Substitutions in a minibinder against a YHS domain-containing protein

The target, a YHS domain-containing protein from Pseudomonadota: MTDLTRRTLFALPLALGAAALLRTGPARADADPVYTGRFSSLALGGYDPVAYFREGRPVEGTRAHETEWNGATWRFASADNLAAFEADPEAYAPQYGGYCAWAAAEGYRAPGDPNFWRIVDGKLYVNYDGNVQRTWEGDVSGFIARADANWPRILAD

The starting binder, 65 residues long: SAHEFRLGFLAFLFEPLGRDFRELVRMARQDLSREERAAYRKALRKFIRDFRQAARALRRELAKQ

A model of the two together, with the target as the first chain:
């Protein structure tokens, strides 16, 4: 009885919590507009979005140069890059909030990886991994057109 | 093959969920601070949202059979 009573007390809150989530289940809690992963607030895993345009490679930012934008923390390798981003964040932020560009074209949210990137027509895109990047590069204009058509709706899914 | 494509596509959506679920279970067994509990609840809400997306994708693939 004592052990069963204890189990019942712990199980009841968990069962009520699960039931509440299921009953509100398809209610659309919009996804974050910037991908940061589940255990972090860092956009692009803390990689500097300006450095892609200025240096042509992934460069990690530092805590010394941070800003908040669009619900996420952005880090930069230099004060100059931070200032550039603050002046025009949308010029440097990855498309689709830094979610995987290929997945966005397919109608889904998936993690974007800062090491799998491409600049196309002055815009930054990231993908989930090397295999996805190679697939996406097989029809860049087609995947971009599809992702652009899907994008705001993907956040509501 | 079409079968391999479908399996790879589903694995693509479920792989990060499986990794993160194990971390969520590990955190749930710990004595978390107030700040850590808030971070845990936020991570859990993100997980559930993305699991629903993956489940919908799976249902869509099964409906093709």
């Amino acid at each position: 009885m004592t052990d069963l009573t204890r189990r019942t007390l712990f199980a009841l809150p968990l069962a009520l919590g699960a039931a509440a989530l299921l009953r509100t289940g398809p209610a659309r809690a919009d996804a974050d507009p910037v991908y940061t992963g589940r255990f972090s607030s860092l956009a692009l895993g803390g990689y500097d979005p300006v450095a892609y345009f200025r240096e042509g490679r992934p460069v990690e930012g530092t805590r010394a140069h941070e800003t908040e934008w669009n619900g996420a923390t952005w880090r930069f390798a230099s004060a100059d890059n931070l200032a550039a981003f603050e002046a025009d964040p949308e010029a440097y932020a990855p498309q689709y909030g830094g979610y995987c560009a290929w997945a966005a074209a397919e109608g889904y949210r998936a993690p974007g990886d800062p090491n799998f990137w491409r600049i196309v027509d002055g815009k930054l895109y990231v993908n989930y991994d090397g295999n996805v990047q190679r697939t996406w590069e097989g029809d860049v204009s087609g995947f971009i057109a599809r992702a652009d058509a899907n994008w705001p709706r993907i956040l509501a899914d | 093959s079409a079968h391999e494509f479908r399996l790879g596509f589903l694995a693509f959506l479920f792989e990060p969920l499986g990794r993160d679920f194990r971390e969520l279970v590990r955190m749930a067994r710990q004595d978390l601070s107030r700040e850590e509990r808030a971070a845990y609840r936020k991570a859990l809400r993100k997980f559930i949202r993305d699991f629903r997306q993956a489940a919908r994708a799976l249902r869509r693939e099964l409906a093709k059979q």

The binder lays two helices across the target. At one end of the site, a target loop presents the positive charge of Arg38 and the ring of Phe39. At the other, target residues Trp102, Tyr108 and Tyr128 form an aromatic surface near Arg109. All structures and binding effects described here come from computation, not from measurement.

Each trial alters the parent, meaning the best design so far, and substitutions carry forward only when they produce a new parent.

1. Q: Binder Asp20 forms a salt bridge with target Arg38 and lies against target Phe39. Does tyrosine in place of Asp20 reduce the binder's hold?

A: Yes, the predicted hold is greatly reduced. The variant has no reliable placement on the target, but a likely cause is that a bulky, neutral ring cannot pair with the arginine's charge.

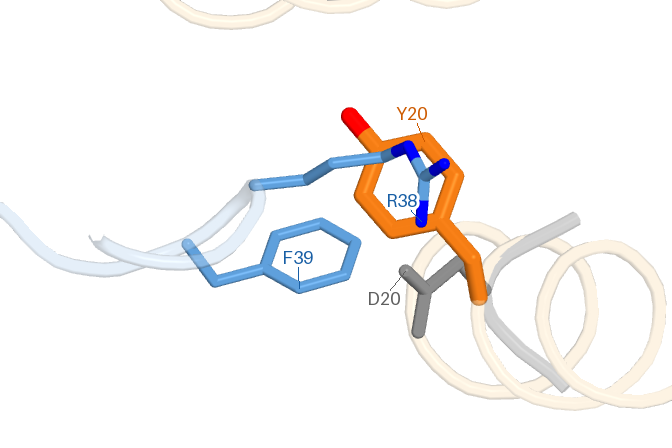
Tyrosine (orange) in place of Asp20 (gray), overlaid on the parent's pose, with target Arg38 and Phe39 in blue. Throughout, dashed lines are the polar contacts of just the one model drawn; only those that persist from model to model count as bonds in the text.

2. Q: Binder Phe9 touches target Trp102 and Tyr108, while binder Lys46 forms a salt bridge with target Asp32 and hydrogen bonds with target Thr36 and Gly37. With histidine in place of Phe9 and phenylalanine in place of Lys46, which way does binding move?

A: Sharply downward, by prediction, and the bound arrangement becomes uncertain. Histidine is more polar than phenylalanine, and phenylalanine cannot make lysine's polar bonds, so either substitution could be responsible.

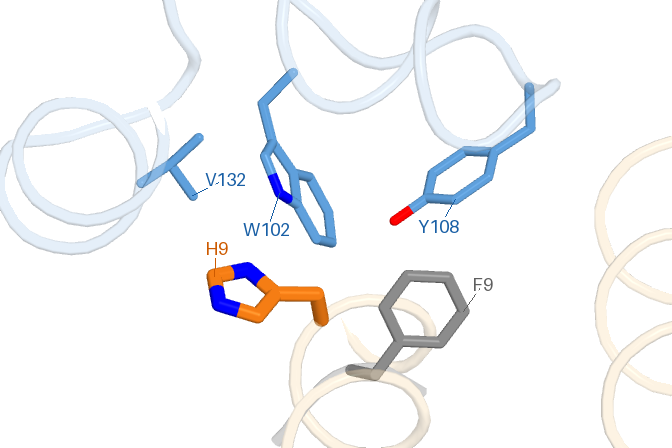
Histidine in place of Phe9, with target Trp102, Tyr108 and Val132.

3. Q: Binder Asp50 forms salt bridges with target Arg38 and Arg109. Would passing over alanine in place of Asp50 mean missing a better binder?

A: No, it is predicted to bind about the same. Alanine only grazes target Arg38, and the binder shifts, gaining contacts with target Ala29 and Asp157. These may offset the lost salt bridges.

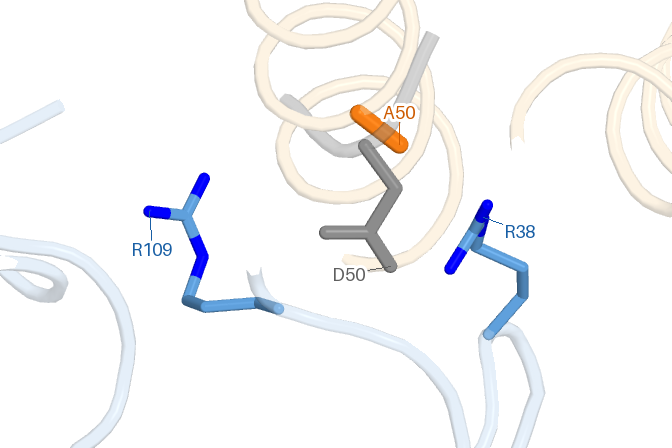
Alanine in place of Asp50, with target Arg38 and Arg109.

4. Q: Binder Glu23 rests against target Phe39, and binder Tyr40 has no consistent target contact. Could arginine in place of Glu23, with phenylalanine in place of Tyr40, weaken the interaction?

A: Unlikely; the pair is expected to strengthen it, and this variant becomes the parent. Arg23 still meets target Phe39, Phe40 makes no lasting contact, and binder Arg56 reaches target Asp157. Arginine may suit an aromatic neighbour better than glutamate does, but neither substitution can be credited alone.

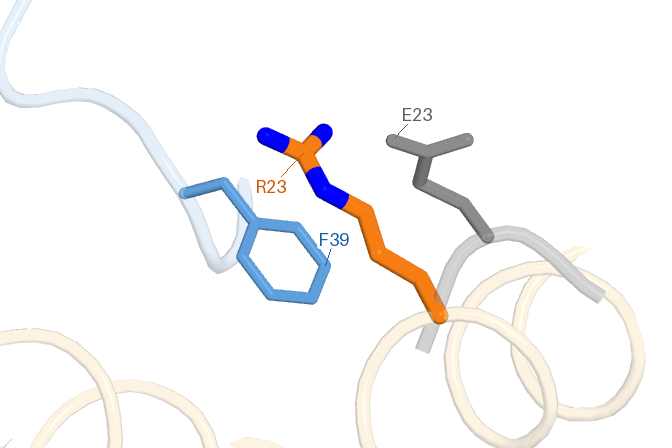
Arginine in place of Glu23, with target Phe39.

5. Q: Binder Arg23 now lies against target Phe39. Does proline in place of Arg23 loosen the hold?

A: Yes, the computed hold is far weaker, and no trustworthy complex emerges. Proline lacks the backbone hydrogen that helical bonding needs, so it probably distorts the first helix beside the target loop.

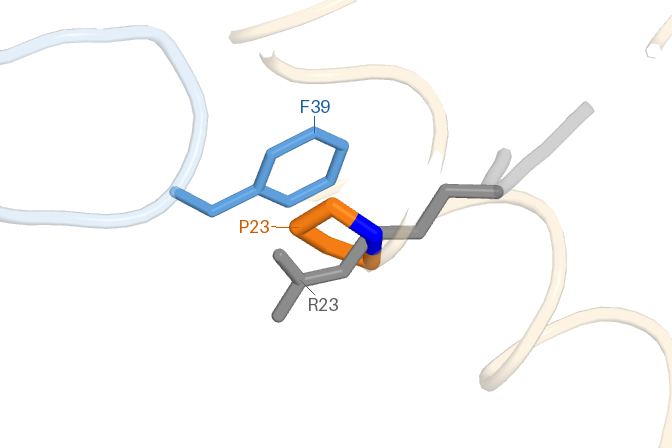
Proline in place of Arg23, overlaid on the parent's pose, with target Phe39.

6. Q: Phe21, in the binder's first helix, makes no regular contact with the target. In which direction, if any, does tyrosine in place of Phe21 change binding?

A: Upward: predicted binding improves, and Tyr21 joins the parent. It touches target Leu14, and the binder repositions so that its Phe5 meets target Asn131, Val132 and Thr135, while some other contacts lapse. The gain may owe as much to that repositioning as to the tyrosine's own contact.

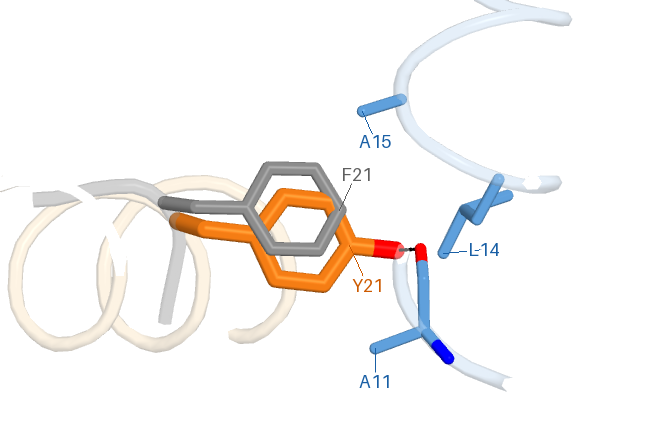
Tyrosine in place of Phe21, with target Ala11, Leu14 and Ala15.

7. Q: Ala43, in the binder's second helix, sits against target Phe39. Would dropping the variant with tyrosine in place of Ala43 mean losing a better binder?

A: No, modelled binding declines steeply. Tyrosine touches both Arg38 and Phe39 of the target, but the binder moves and loses contacts with target Asn131 and Leu22. The ring probably needs more room than this loop allows.

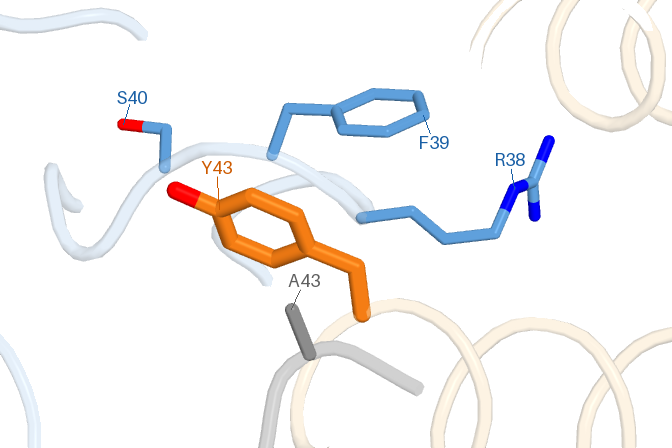
Tyrosine in place of Ala43, with target Arg38, Phe39 and Ser40.

8. Q: Binder Pro16 only brushes target Arg38 and Tyr128. Could alanine in place of Pro16 weaken the interaction?

A: Unlikely; it is predicted to strengthen it, and Ala16 is carried into the parent. Alanine itself just skims target Arg38, while the binder shifts and its Ile48 moves from target Leu22 to Leu21. Direct contacts explain little here; removing proline plausibly allows a more regular first helix.

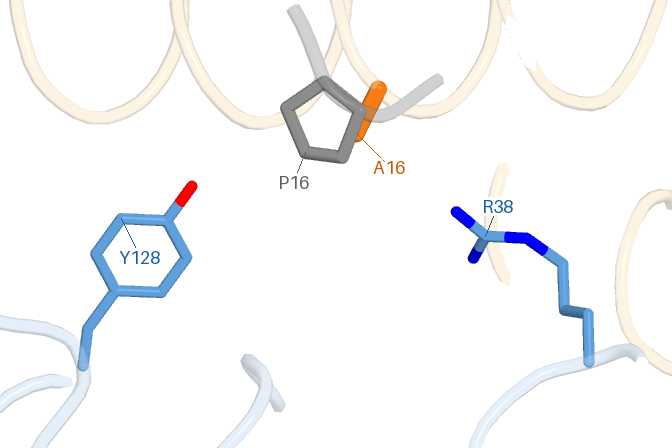
Alanine in place of Pro16, with target Arg38 and Tyr128.

9. Q: Binder Glu4 has no persistent target contact, and binder Leu13 lies against target Tyr108 and Ala110. Do alanine in place of Glu4 and isoleucine in place of Leu13 reduce the hold?

A: No, the predicted hold is about the same, so the parent stays. Ala4 remains uninvolved, and in a shifted pose Ile13 lightly touches target Ala110, Pro111 and Tyr128. Keeping a hydrophobic side chain of this size may be enough.

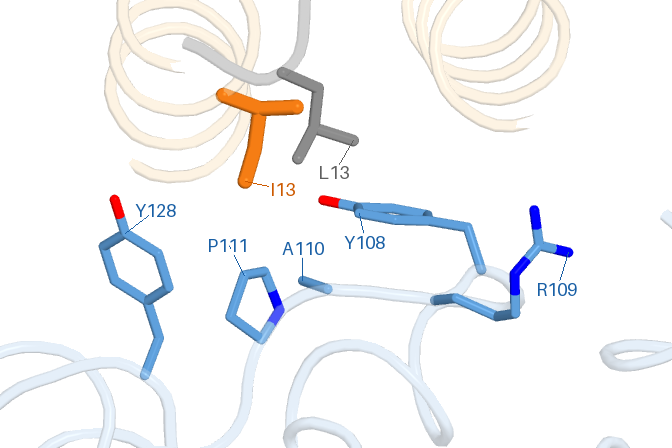
Isoleucine in place of Leu13, with target Tyr108, Arg109, Ala110, Pro111 and Tyr128.

10. Q: Ala55, in the binder's second helix, has no regular partner on the target. Which way does binding go with arginine in place of Ala55?

A: Neither way: computed binding stays similar. Arginine finds no partner either, which probably explains the result, although binder Ile48 loses touch with target Leu21.

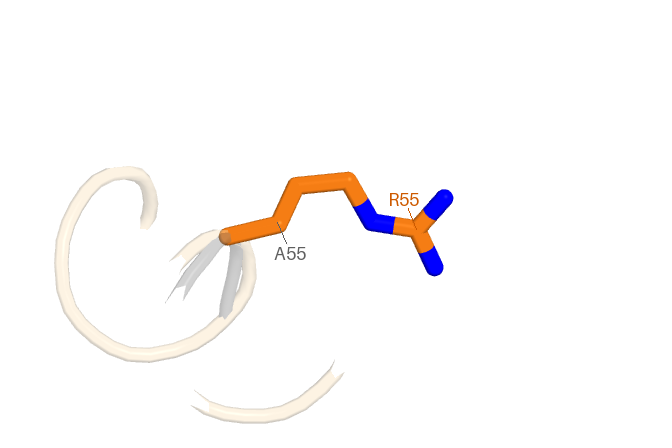
Arginine in place of Ala55, with the parent overlaid on the new pose and no target residue near enough to draw.

11. Q: Binder Glu4 makes no sustained contact with the target. Would skipping alanine in place of Glu4, this time on its own, mean missing a better binder?

A: No, predicted binding is about the same. Alanine also makes no lasting contact, suggesting that this position contributes little, in agreement with trial 9.

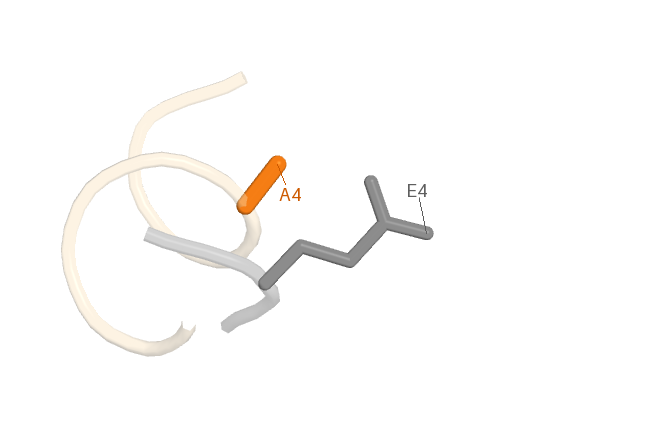
Alanine in place of Glu4, with no target residue near enough to draw.

12. Q: Binder Arg6 lies along target Trp102 and Glu106, and binder Ala43 meets target Phe39. Could histidine in place of Arg6, with tryptophan in place of Ala43, weaken the interaction?

A: Yes, it is expected to weaken greatly. His6 keeps both neighbours and adds a hydrogen bond to target Tyr108, and Trp43 touches target Arg38 and Phe39. Yet the binder shifts: its Phe5 loses target Asn131 and Thr135, and its Phe9 loses target Trp102. Crowding at position 43 would fit trial 7, though histidine may contribute.

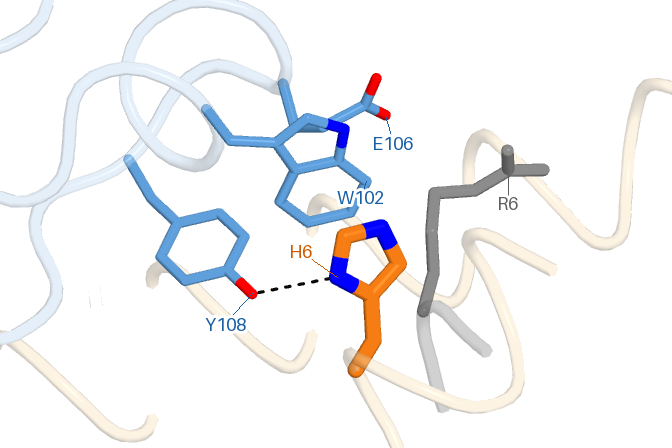
Histidine in place of Arg6, with target Trp102, Glu106 and Tyr108.

13. Q: Binder Leu17 grazes target Arg38, while binder Asp20 pairs with that arginine and touches target Phe39. Does methionine in place of both Leu17 and Asp20 reduce the hold?

A: Yes, the modelled hold falls sharply, and the binder cannot be placed with confidence. Losing the Asp20 salt bridge is the likely cause, as in trial 1, but an effect of Met17 cannot be excluded.

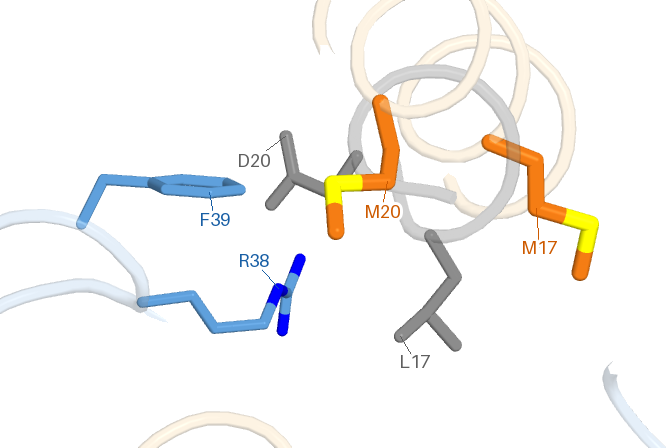
Methionine in place of both Leu17 and Asp20, overlaid on the parent's pose, with target Arg38 and Phe39.

14. Q: Binder Phe5 nestles against target Trp102, Asn131, Val132 and Thr135, and binder Phe51 touches target Leu22. With leucine in place of Phe5 and tryptophan in place of Phe51, which way does binding move?

A: Downward: predicted binding deteriorates. Leu5 retains only target Trp102 and Thr135, and Trp51 has no stable contact. Reduced packing at either position may outweigh gains in the shifted pose, which include a salt bridge from binder Arg6 to target Glu106.

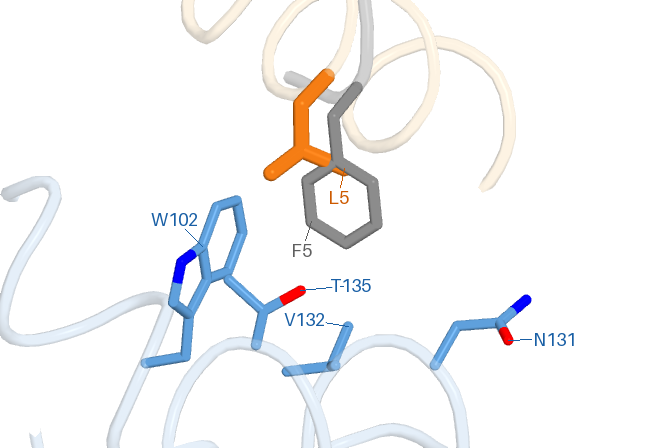
Leucine in place of Phe5, with target Trp102, Asn131, Val132 and Thr135.

15. Q: Binder Leu10 rests on target Tyr108. Would leaving out lysine in place of Leu10 mean overlooking a better binder?

A: No, computed binding is far worse. Lysine hardly reaches the tyrosine, the binder moves, and its Gln53 loses a hydrogen bond to target Arg109. A flexible, charged side chain probably covers this ring less well than leucine does.

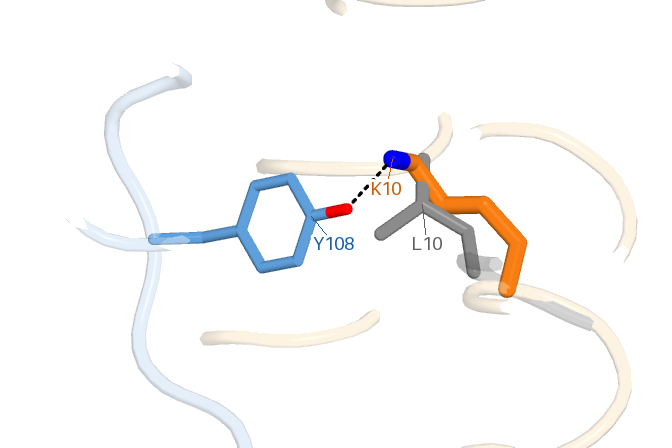
Lysine in place of Leu10, with target Tyr108.

16. Q: Binder Leu17 is in slight contact with target Arg38, and binder Phe51 lies against target Leu22. Could arginine in place of Leu17, with methionine in place of Phe51, weaken the interaction?

A: Yes, a large loss is predicted, with no dependable structure to inspect. Arg17 may repel target Arg38, and methionine may not reproduce the ring's packing; the trial cannot separate these effects.

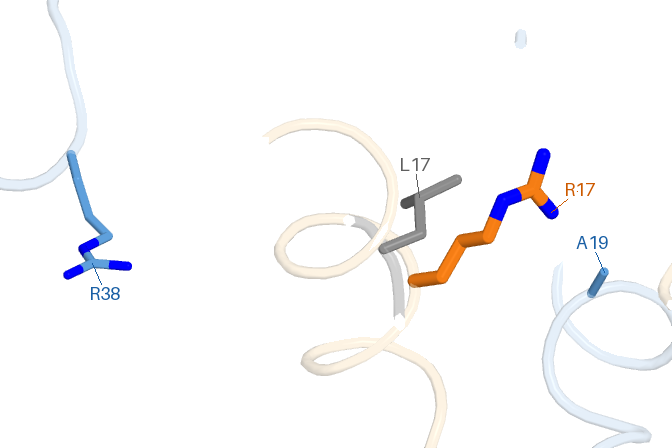
Arginine in place of Leu17, with target Ala19 and Arg38.

17. Q: Binder Ala39 has no consistent target contact, whereas binder Gln53 touches target Tyr108 and hydrogen bonds to the backbone and side chain of target Arg109. Do glycine in place of Ala39 and serine in place of Gln53 reduce the hold?

A: Yes, the predicted hold is reduced. Ser53 only brushes those residues, without the hydrogen bonds, and a shift brings binder Arg60 near the like charge of target Arg153. Serine is probably too short, and glycine may also loosen the second helix.

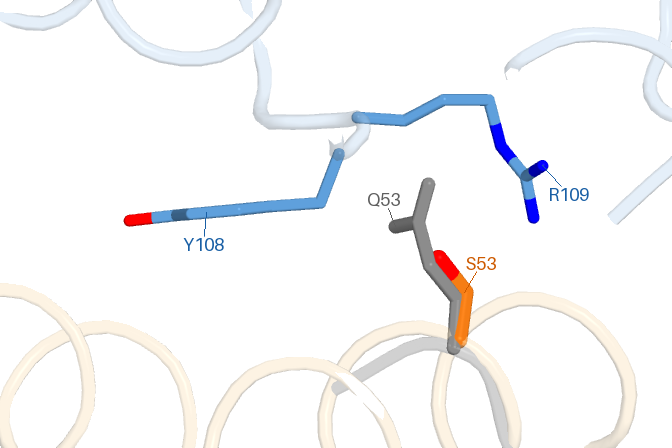
Serine in place of Gln53, with the parent overlaid on the new pose beside target Tyr108 and Arg109.

The best design overall is the parent established in trial 8: SAHEFRLGFLAFLFEALGRDYRRLVRMARQDLSREERAAFRKALRKFIRDFRQAARALRRELAKQ

It carries alanine in place of Pro16, tyrosine in place of Phe21, arginine in place of Glu23 and phenylalanine in place of Tyr40. It is predicted to bind far better than the starting design, and its interface is modelled with confidence.

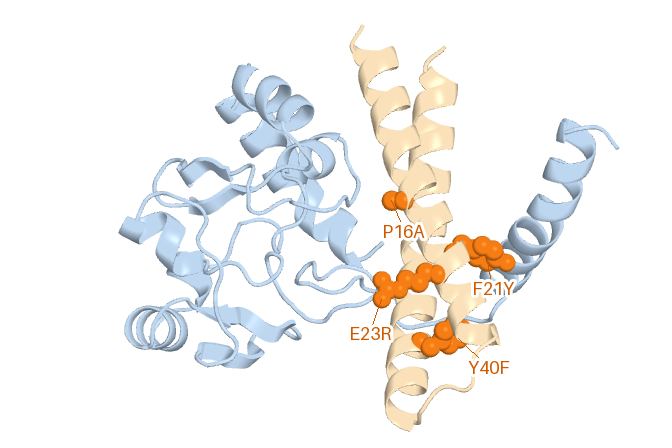
The final complex, with the target pale blue, the binder pale orange and the side chains that differ from the start as orange spheres.

What does this target want from a binder? At the target's Arg38 and Phe39 loop, the predictions favor a negatively charged aspartate at binder position 20 and a small side chain at 43. Binder Arg23, Leu24 and Met27 gather around the phenylalanine, and binder Lys46 hydrogen bonds to the loop. The salt bridges appear unequal in value: binder Asp50 also pairs with target Arg38, yet in the starting design it can be replaced at little predicted cost.

On the target's aromatic surface, the predictions favor hydrophobic side chains at binder positions 5, 9, 10 and 13, with the clearest evidence for Leu10. Binder Tyr21 adds contact with target Leu14. Keeping phenylalanine at binder positions 5, 9 and 51, lysine at 46 and a hydrogen-bonding glutamine at 53 also looks favorable, though that evidence comes from paired substitutions.

The predictions argue against proline at binder positions 16 and 23, large rings at 43, loss of the acid at 20, and positive charge at 10 or possibly 17. The substitutions tried at positions 4 and 55, which have no regular partner on the target, bring no predicted gain.